# Fitting a nanobody to a charged surface of a DUF4219 protein

The site on this DUF4219 domain-containing protein from Rhizoclosmatium globosum mixes charges of both signs with hydrophobic side chains. A binder has to cover the greasy parts without stranding a charge away from water. All structures and effects on binding here come from a prediction model, not from laboratory tests.

Target: MADKKDSDDCVKYPILEGIGNYAVWSKRLLVYLALKGITGLKEGRFISPSTTEPTKLAEWNKLDTTAKECLVRFLSDNVFMPINKSQSTQLIWNNLQATYGGKDWVT

Starting nanobody: QVQLQESGGGLVQAGGSLRLSCAASGNTFGITREGWYRQAPGKEREFVAGIRLGETYYADSVKGRFTISRDNAKNTVYLQMNSLKPEDTAVYYCAAYSVSDSEDYWGQGTQVTVSS

Predicted starting complex, target first:
């Protein structure tokens, strides 16, 4: 059976390869995350709630796990390997933006 | 929580073949990415081949020569290396990412030496 899957991979997700496709990758990923109720990453607002609210913290931890899986899923293996996966999704996002966002010439 | 053990390395002449195995044990349910990396003396560790969500990926230098596969029943990932070249000489490491642990796991490495 060919590695070209008979299964329906009808959506071809952008895979972050480097600076050259960061803009397209980040835009598509933010849309996918928003559909899952995950917002604020671009703005630095996807932040854990206070530790004095254990129920809200547990709910956020599940959401952060979901966000992290979505984020790392669409990274090439060269981009993926050096990431500190113990960090929150917000920190991983910030580091990817700093590394691959490059100098944003659009401004 | 995950242990990875490579096997199958050795000495082979250029043009030959080897098959590496990476057996996983422990809490493997959270693993979402698996792959092979290699490190030649004096060089940075580099990606060779990987599996994520049933899709396979290869470094340009090994495309068409190497094949990664997985046996789910044995929790084992394989790297079939054909048409080996001296520049493939390296220590080969298998790696797995666990989403439940938010952690990468690495094997100890297996030496592959390709003589001309």
């Amino acid at each position: 059976m060919a590695d070209k899957k008979d299964s329906d991979d009808c959506v071809k997700y952008p895979i972050l390869e480097g600076i050259g496709n960061y803009a397209v990758w980040s835009k598509r990923l933010l849309v996918y995350l928003a559909l899952k109720g995950i917002t604020g990453l671009k703005e630095g607002r996807f932040i854990s709630p206070s530790t004095t609210e254990p129920t809200k913290l547990a709910e956020w931890n599940k959401l952060d796990t979901t966000a992290k899986e979505c984020l790392v899923r669409f990274l090439s293996d060269n981009v993926f390997m050096p990431i500190n996966k113990s960090q929150s999704t917000q920190l991983i996002w910030n580091n990817l933006q700093a590394t691959y966002g490059g100098k944003d010439w659009v401004t | 929580q995950v242990q990875l053990q490579e096997s199958g390395g050795g000495l082979v002449q250029a043009g030959g073949s080897l098959r590496l195995s990476c057996a996983a044990s422990g809490n493997t349910f959270g693993i979402t990415r698996e792959g092979w990396y290699r490190q030649a003396p004096g060089k940075e560790r580099e990606f060779v081949a990987g599996i994520r969500l049933g899709e396979t990926y290869y470094a340009d230098s090994v495309k068409g020569r190497f094949t990664i596969s997985r046996d789910n029943a044995k929790n084992t990932v394989y790297l079939q290396m054909n048409s080996l070249k001296p520049e493939d000489t390296a220590v080969y490491y298998c790696a797995a990412y666990s989403v439940s642990d938010s952690e990468d796991y690495w094997g100890q490495g297996t030496q592959v030496t390709v003589s001309s």

Numbering runs sequentially along each chain, with no antibody scheme. Mutations are always in the nanobody. Each variant is built on and compared with the reference, the best design so far.

## Variant 1: Gln54, Leu97, Asn99, Gln102

Glutamine goes in place of CDR2's Gly54, which has no steady contact. In CDR3, leucine replaces Tyr97 (against target Phe80 and Lys85), asparagine replaces Val99 (against target Glu69), and glutamine replaces Ser102 (hydrogen-bonded to target Lys68).

Predicted binding is greatly reduced, with no reliable pose. Disturbing so much of CDR3's contact surface may be responsible.

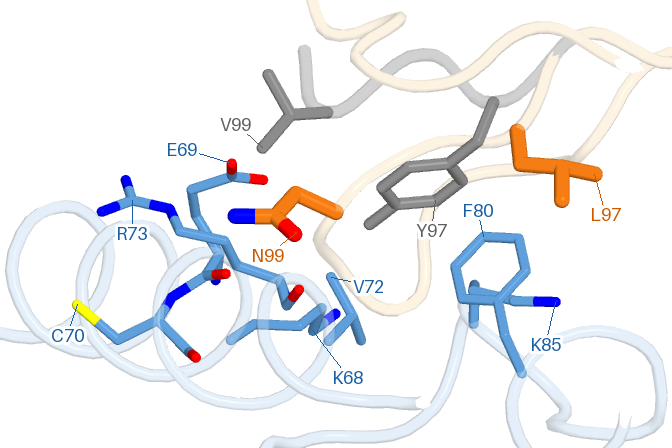
Asn99 and Leu97 overlaid on the reference pose near target Glu69, Phe80 and Lys85, with old side chains gray, new ones orange and the target blue. Only one of the repeated predictions is pictured each time, with dashes for its possible hydrogen bonds; the text goes by what most predictions agree on, which may be fewer bonds.

## Variant 2: Asp54, Lys99, Gln102

This variant has aspartate in place of Gly54, lysine in place of Val99 beside target Glu69, and glutamine in place of Ser102, the partner of target Lys68.

Predicted binding is sharply reduced, and placement is uncertain. Lysine could pair with Glu69, but nearby target Lys68 may repel it.

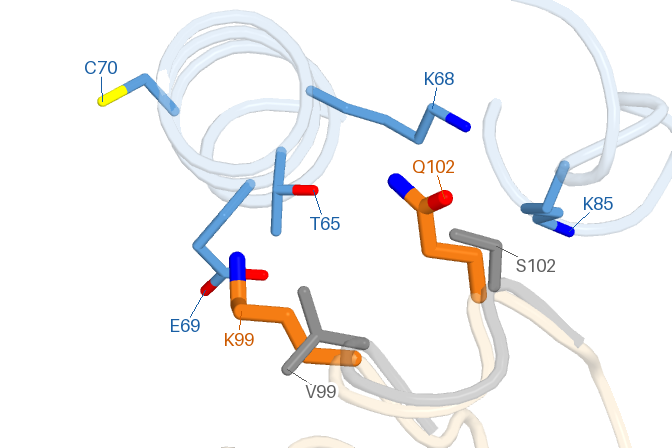
Lys99 and Gln102 overlaid near target Lys68 and Glu69.

## Variant 3: Ile53, Arg103, Thr104

Isoleucine stands in place of CDR2's Leu53, which rests on target Arg73. In CDR3, arginine replaces Glu103, which grazes target Lys85, and threonine replaces Asp104, that lysine's salt-bridge partner.

The result is much reduced predicted binding and no dependable pose. Removing both acids beside Lys85 plausibly costs attraction.

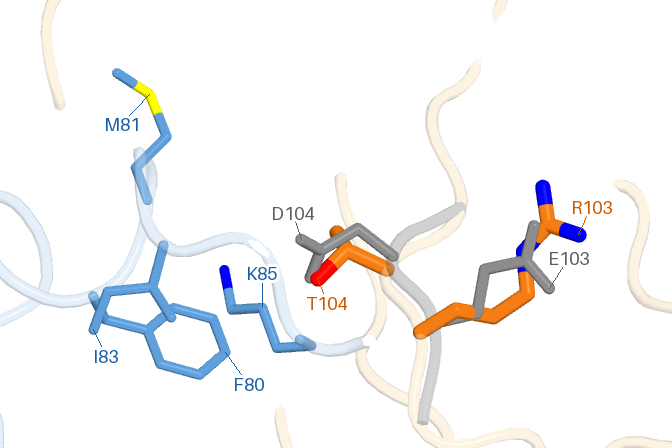
Thr104 and Arg103 overlaid near target Phe80 and Lys85.

## Variant 4: Gln33, Gly55, Met99

CDR1's Arg33 forms a salt bridge with target Asp77, hydrogen-bonds to the backbone of target Val72 and Leu75, and lies against target Phe80. Glutamine takes its place, with glycine in place of noncontacting Glu55 and methionine in place of Val99, by target Glu69.

Predicted binding is heavily reduced, leaving no trustworthy pose. Glutamine lacks arginine's charge and reach, a likely contributor.

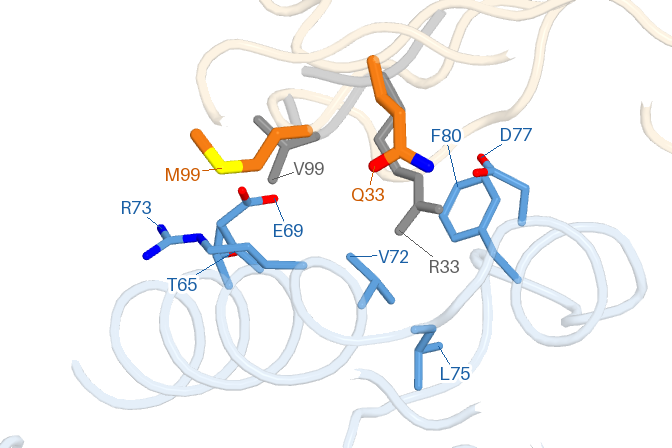
Gln33 and Met99 overlaid near target Glu69, Asp77 and Phe80.

## Variant 5: Ile28, Val32, Met34, Arg103

CDR1 takes valine in place of Thr32, which touches target Glu69, plus isoleucine and methionine in place of noncontacting Thr28 and Glu34. Arginine replaces Glu103, at the edge of target Lys85.

Predicted binding is essentially unchanged, so the reference stays. Val32, similar in shape to threonine, keeps its contact, while the other new residues find no steady partner. Nanobody Tyr97 gains a hydrogen bond to the target Lys85 backbone. Arg103 is tolerated here, casting suspicion on variant 3's other mutations.

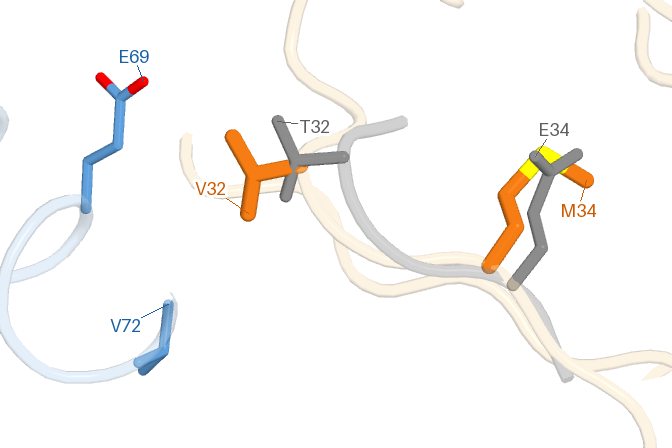
Val32 and Met34 with target Glu69 and Val72.

## Variant 6: Ser29, Val32, Ser53

Serine goes in place of CDR1's noncontacting Phe29, valine in place of Thr32 on target Glu69, and serine in place of Leu53 on target Arg73.

Predicted binding is greatly improved, and this becomes the reference. Val32 still touches Glu69, and Ser53 hydrogen-bonds to Arg73. Nanobody Arg52, already paired with target Asp77, now lies against Arg73 and bonds to its backbone, while nanobody Arg33 gains packing on target Val72. A smaller residue 53 may let the loop settle closer, though no mutation is isolated.

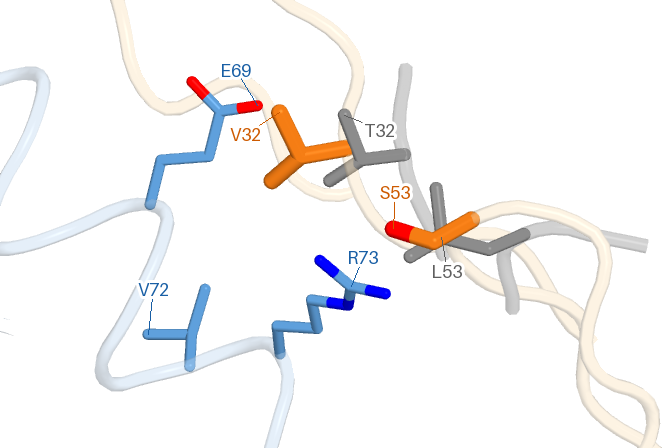
Val32 and Ser53 with target Glu69, Val72 and Arg73.

## Variant 7: Arg55, Leu99, Val102

Arginine is put in place of Glu55, which now pairs with target Lys12. Leucine replaces Val99 (against target Thr65, Lys68 and Glu69), and valine replaces Ser102 (bonded to target Lys68, touching Ser86).

Predicted binding is strongly reduced, without a convincing pose. Charge reversal and the loss of serine's hydroxyl could each contribute.

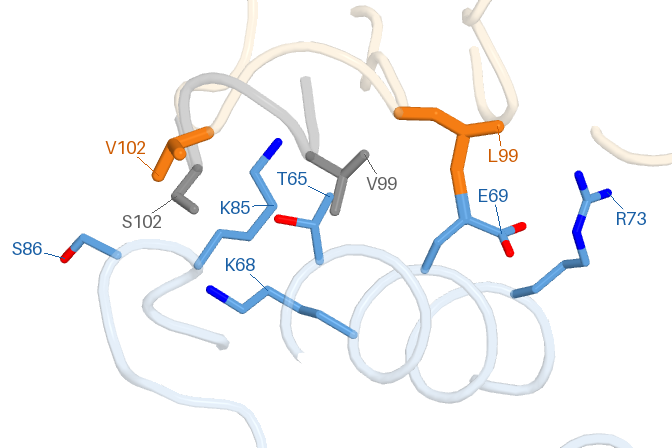
Leu99 and Val102 near target Thr65, Lys68, Glu69 and Ser86.

## Variant 8: Ile28, Gly53, Pro99, Asn104

Here isoleucine is in place of noncontacting Thr28, glycine replaces Ser53 (bonded to target Arg73), proline replaces Val99 (on target Thr65, Lys68 and Glu69), and asparagine replaces Asp104 (paired with target Lys85).

Predicted binding is reduced. Gly53 has no steady contact, Pro99 loses Thr65, and Asn104 only brushes target Phe80 and Lys85. Nanobody Arg52 shifts from Arg73 to target Ser76, and Tyr97 loses its backbone bond. The missing salt bridge is one plausible cause.

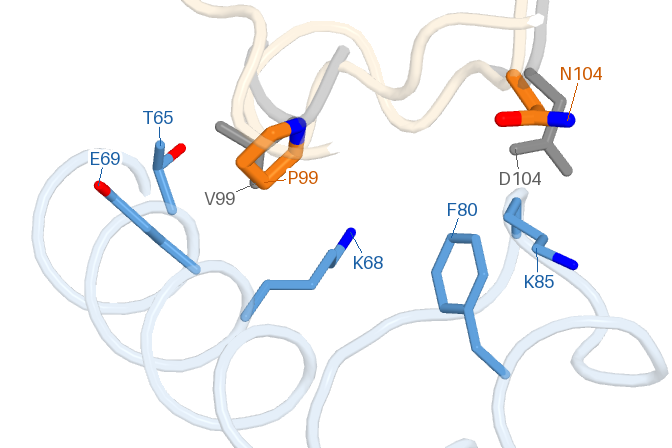
Pro99 and Asn104 with target Lys68, Glu69, Phe80 and Lys85.

## Variant 9: Leu33, Asp53, Trp102

Leucine sits in place of Arg33, the partner of target Asp77. Aspartate replaces Ser53 and tryptophan replaces Ser102, which bond to target Arg73 and Lys68 respectively.

Predicted binding is far reduced, and no pose is credible. Leucine cannot supply arginine's polar bonds, and tryptophan may be too bulky.

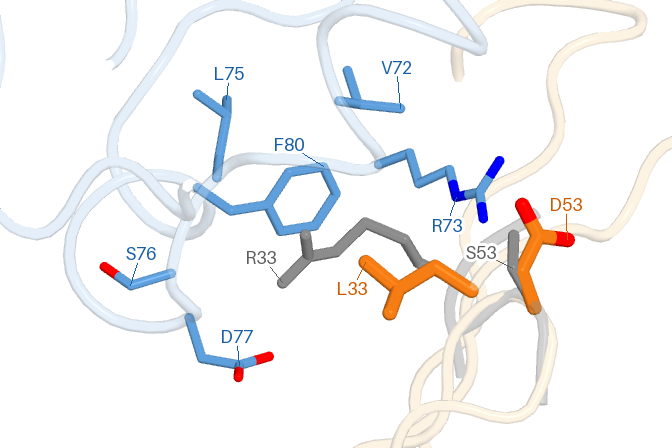
Leu33 and Asp53 overlaid near target Arg73, Asp77 and Phe80.

## Variant 10: Ser33, Lys97, Lys104

The mutations are serine in place of Arg33 (at target Asp77), lysine in place of Tyr97 (on target Val72, Phe80 and Lys85), and lysine in place of Asp104 (paired with Lys85).

The model gives greatly reduced binding and no settled pose. The added lysines would probably repel target Lys85.

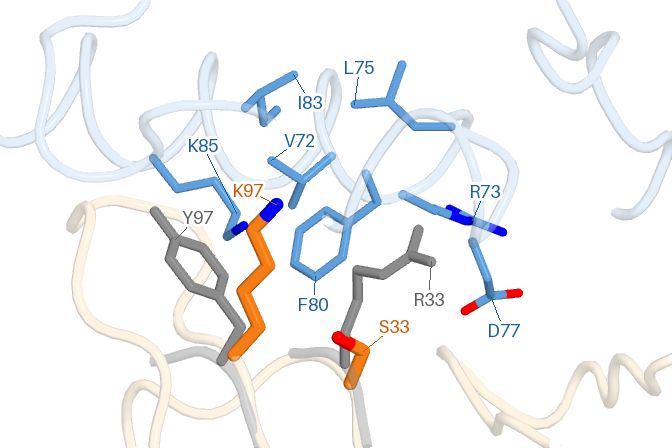
Ser33 and Lys97 overlaid near target Asp77, Phe80 and Lys85.

## Variant 11: Leu53, Asp98, Asn102, Thr104

Leucine returns in place of Ser53, by target Arg73. Aspartate replaces CDR3's noncontacting Ser98, asparagine replaces Ser102 (at target Lys68), and threonine replaces Asp104 (at target Lys85).

Predicted binding is sharply reduced, with placement unresolved. Weakened bonding to both target lysines could explain it.

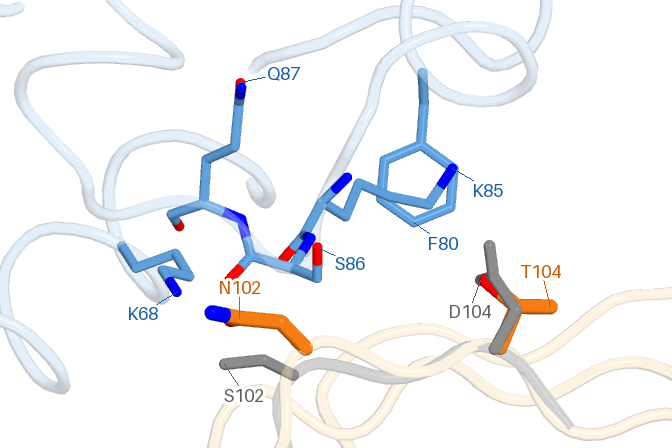
Asn102 and Thr104 overlaid near target Lys68 and Lys85.

## Variant 12: Lys33, Ala52, Gly53, Phe104

Lysine goes in place of Arg33 and alanine in place of Arg52, both partners of target Asp77 and the nearby backbone. Glycine replaces Ser53 (at target Arg73), and phenylalanine replaces Asp104 (at target Lys85).

Again predicted binding is much reduced, with no reliable pose. Lysine keeps a charge but may not reproduce arginine's spread of hydrogen bonds.

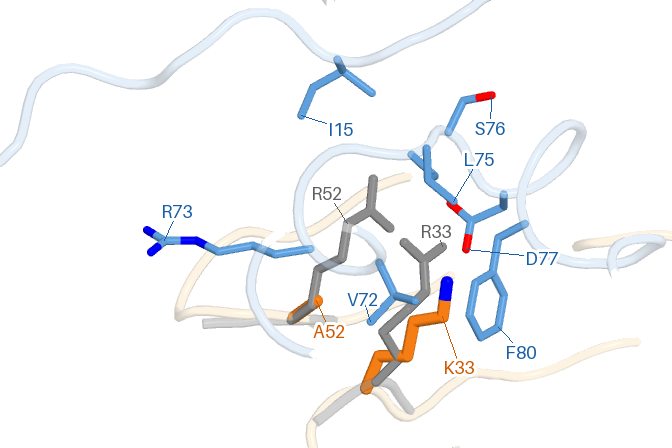
Lys33 and Ala52 overlaid near target Val72, Leu75 and Asp77.

## Variant 13: Thr32, Leu53, Arg103, Thr104

Threonine returns in place of Val32 (on target Glu69), and leucine in place of Ser53 (on target Arg73). Arginine replaces noncontacting Glu103, and threonine replaces Asp104 (at target Lys85).

Predicted binding is greatly reduced, and the nanobody docks differently. Thr32 bonds to target Thr99, Leu53 meets target Ile19 and Tyr100, and Thr104 bonds to target Trp105. Losing the Lys85 salt bridge may help unseat the original pose.

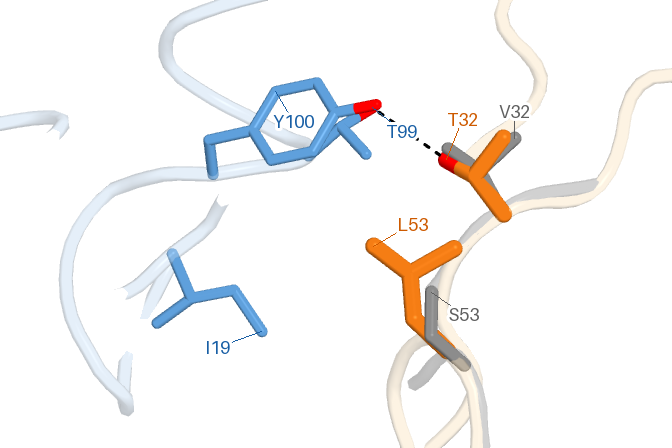
Leu53 and Thr32 near target Ile19, Thr99 and Tyr100, with the reference overlaid on this variant's pose.

## Variant 14: Tyr52, Asp57, Glu97, Asn102

CDR2 takes tyrosine in place of Arg52 (paired with target Asp77) and aspartate in place of Tyr57 (grazing target Ile15 and Asp77). Glutamate replaces Tyr97 (on target Phe80), and asparagine replaces Ser102 (at target Lys68).

Predicted binding is heavily reduced, and the pose is uncertain. Target Asp77 would lose a positive neighbor and gain a negative one, probably a poor exchange.

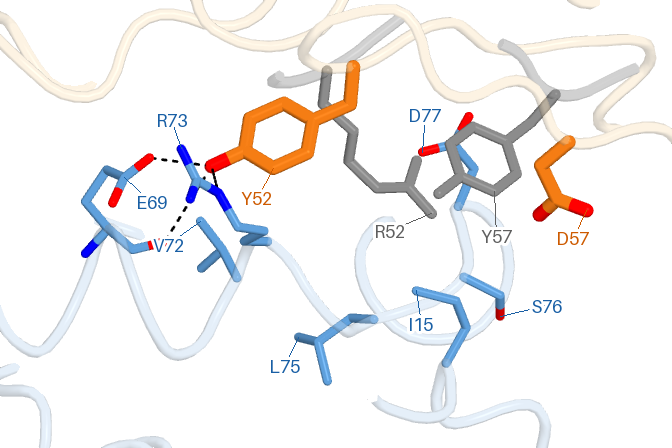
Tyr52 and Asp57 near target Ile15, Arg73 and Asp77.

## Variant 15: Leu52, Gln53, Gly97, Tyr102

Leucine stands in place of Arg52 (at target Asp77), glutamine replaces Ser53 (at target Arg73), glycine replaces Tyr97 (on target Val72 and Phe80), and tyrosine replaces Ser102 (at target Lys68).

Strongly reduced predicted binding follows, with no dependable pose. Glycine probably leaves the hydrophobic patch uncovered.

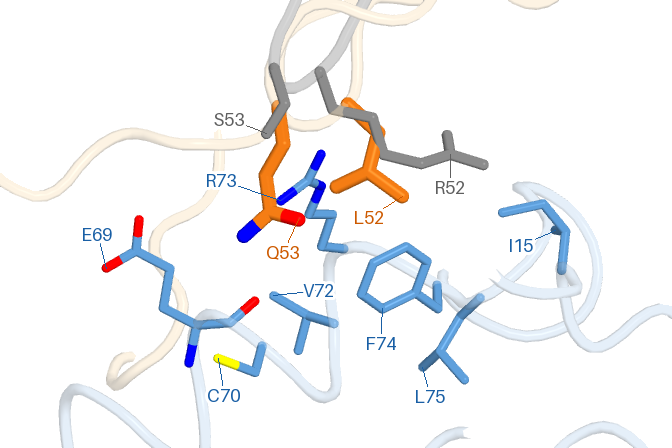
Leu52 and Gln53 overlaid near target Arg73 and Leu75.

## Variant 16: Met32, Lys33, His97, Lys102

Methionine goes in place of Val32 (on target Glu69), lysine replaces Arg33 (at target Asp77), histidine replaces Tyr97 (on target Phe80), and lysine replaces Ser102 (at target Lys68).

Predicted binding is far reduced, with no convincing placement. Histidine offers a smaller ring, and Lys102 may face a like charge.

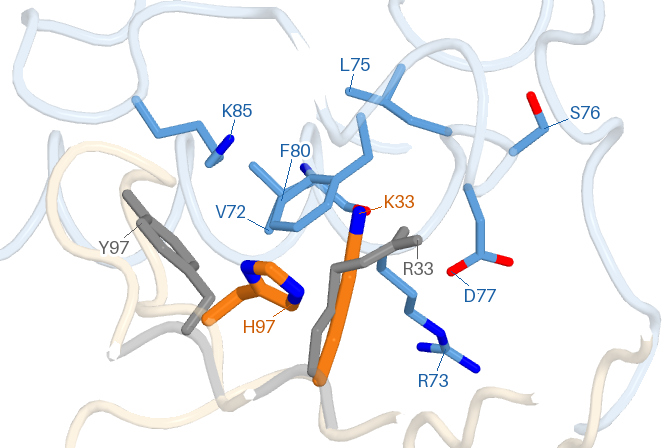
Lys33 and His97 overlaid near target Asp77, Phe80 and Lys85.

## Variant 17: Leu52, Gly97, Gly102

This variant carries leucine in place of Arg52 (at target Asp77) and glycine in place of both Tyr97 (on target Phe80) and Ser102 (at target Lys68).

Predicted binding is greatly reduced, and no pose is trustworthy. Ser53 is retained, so variant 15's glutamine is not needed for such a loss.

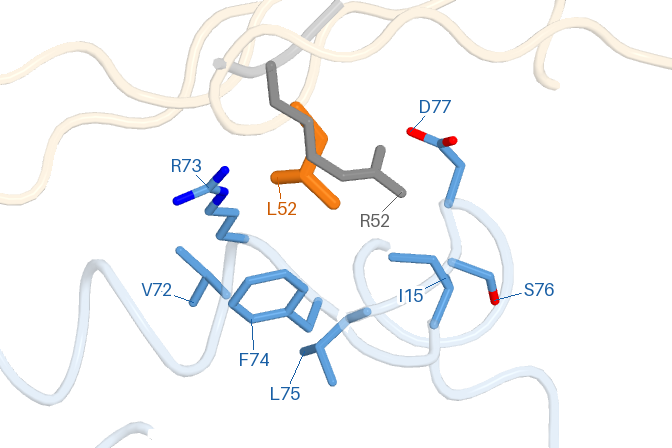
Leu52 overlaid near target Arg73, Leu75 and Asp77.

## Variant 18: Ile34, Gly53, Ala100, Glu104

Isoleucine and alanine go in place of noncontacting Glu34 and CDR3's Ser100. Glycine replaces Ser53 (bonded to target Arg73), and glutamate replaces Asp104 (paired with target Lys85).

Predicted binding is improved, making this the reference. The longer Glu104 keeps the salt bridge and also packs against Lys85. The pose shifts: nanobody Ile34 and Ile31 meet target Met1, and framework Arg70 pairs with target Asp3. Ala100 has no steady contact, Gly53 only skims target Asp3 and Arg73, and nanobody Arg52 trades Arg73 for target Ser76.

Ser53's hydrogen bond therefore appears dispensable. The gain may come from the target's N-terminus, from Glu104, or both.

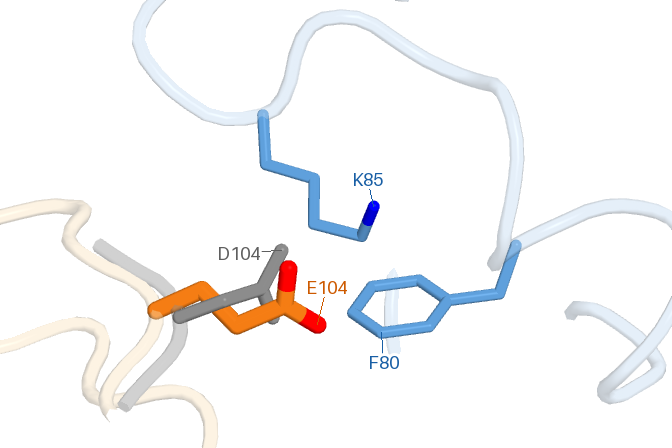
Glu104 with target Phe80 and Lys85.

## What this target wants from a binder

Variant 18 is the best design, carrying Ser29, Val32, Ile34, Gly53, Ala100 and Glu104. Its predicted binding is greatly improved over the start, with moderate confidence in the interface.

Final nanobody: QVQLQESGGGLVQAGGSLRLSCAASGNTSGIVRIGWYRQAPGKEREFVAGIRGGETYYADSVKGRFTISRDNAKNTVYLQMNSLKPEDTAVYYCAAYSVADSEEYWGQGTQVTVSS

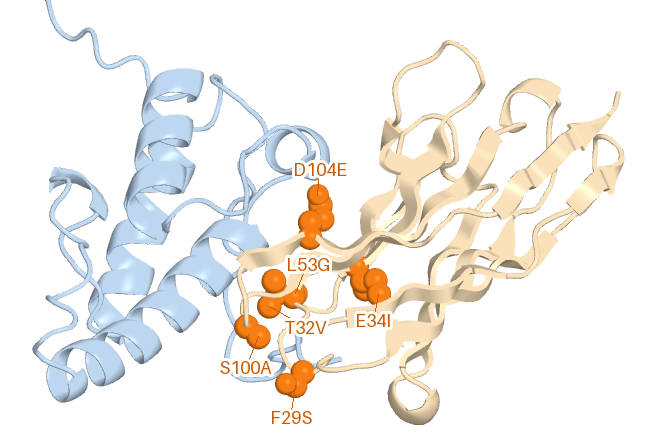
The final complex, with the target pale blue, the nanobody pale orange and mutated side chains as orange spheres.

The predictions favor arginines at nanobody positions 33 and 52, addressing target Asp77 and the adjacent backbone. They favor Tyr97 over target Val72, Phe80 and Lys85, with an acid at 104 for that lysine. Compact Val99 and hydrogen-bonding Ser102 suit target Lys68 and Glu69, and valine or threonine fits at 32. Framework Tyr37 and Phe47, never varied, rest on target Met81 and Asp77. A small residue at 53 accompanies both gains, and a hydrophobic residue at 34 may help engage target Met1.

They disfavor removing either arginine, replacing Tyr97, Val99 or Ser102, and neutralizing or reversing the charge at 104. Because mutations always come in groups, these preferences are inferences from recurring patterns.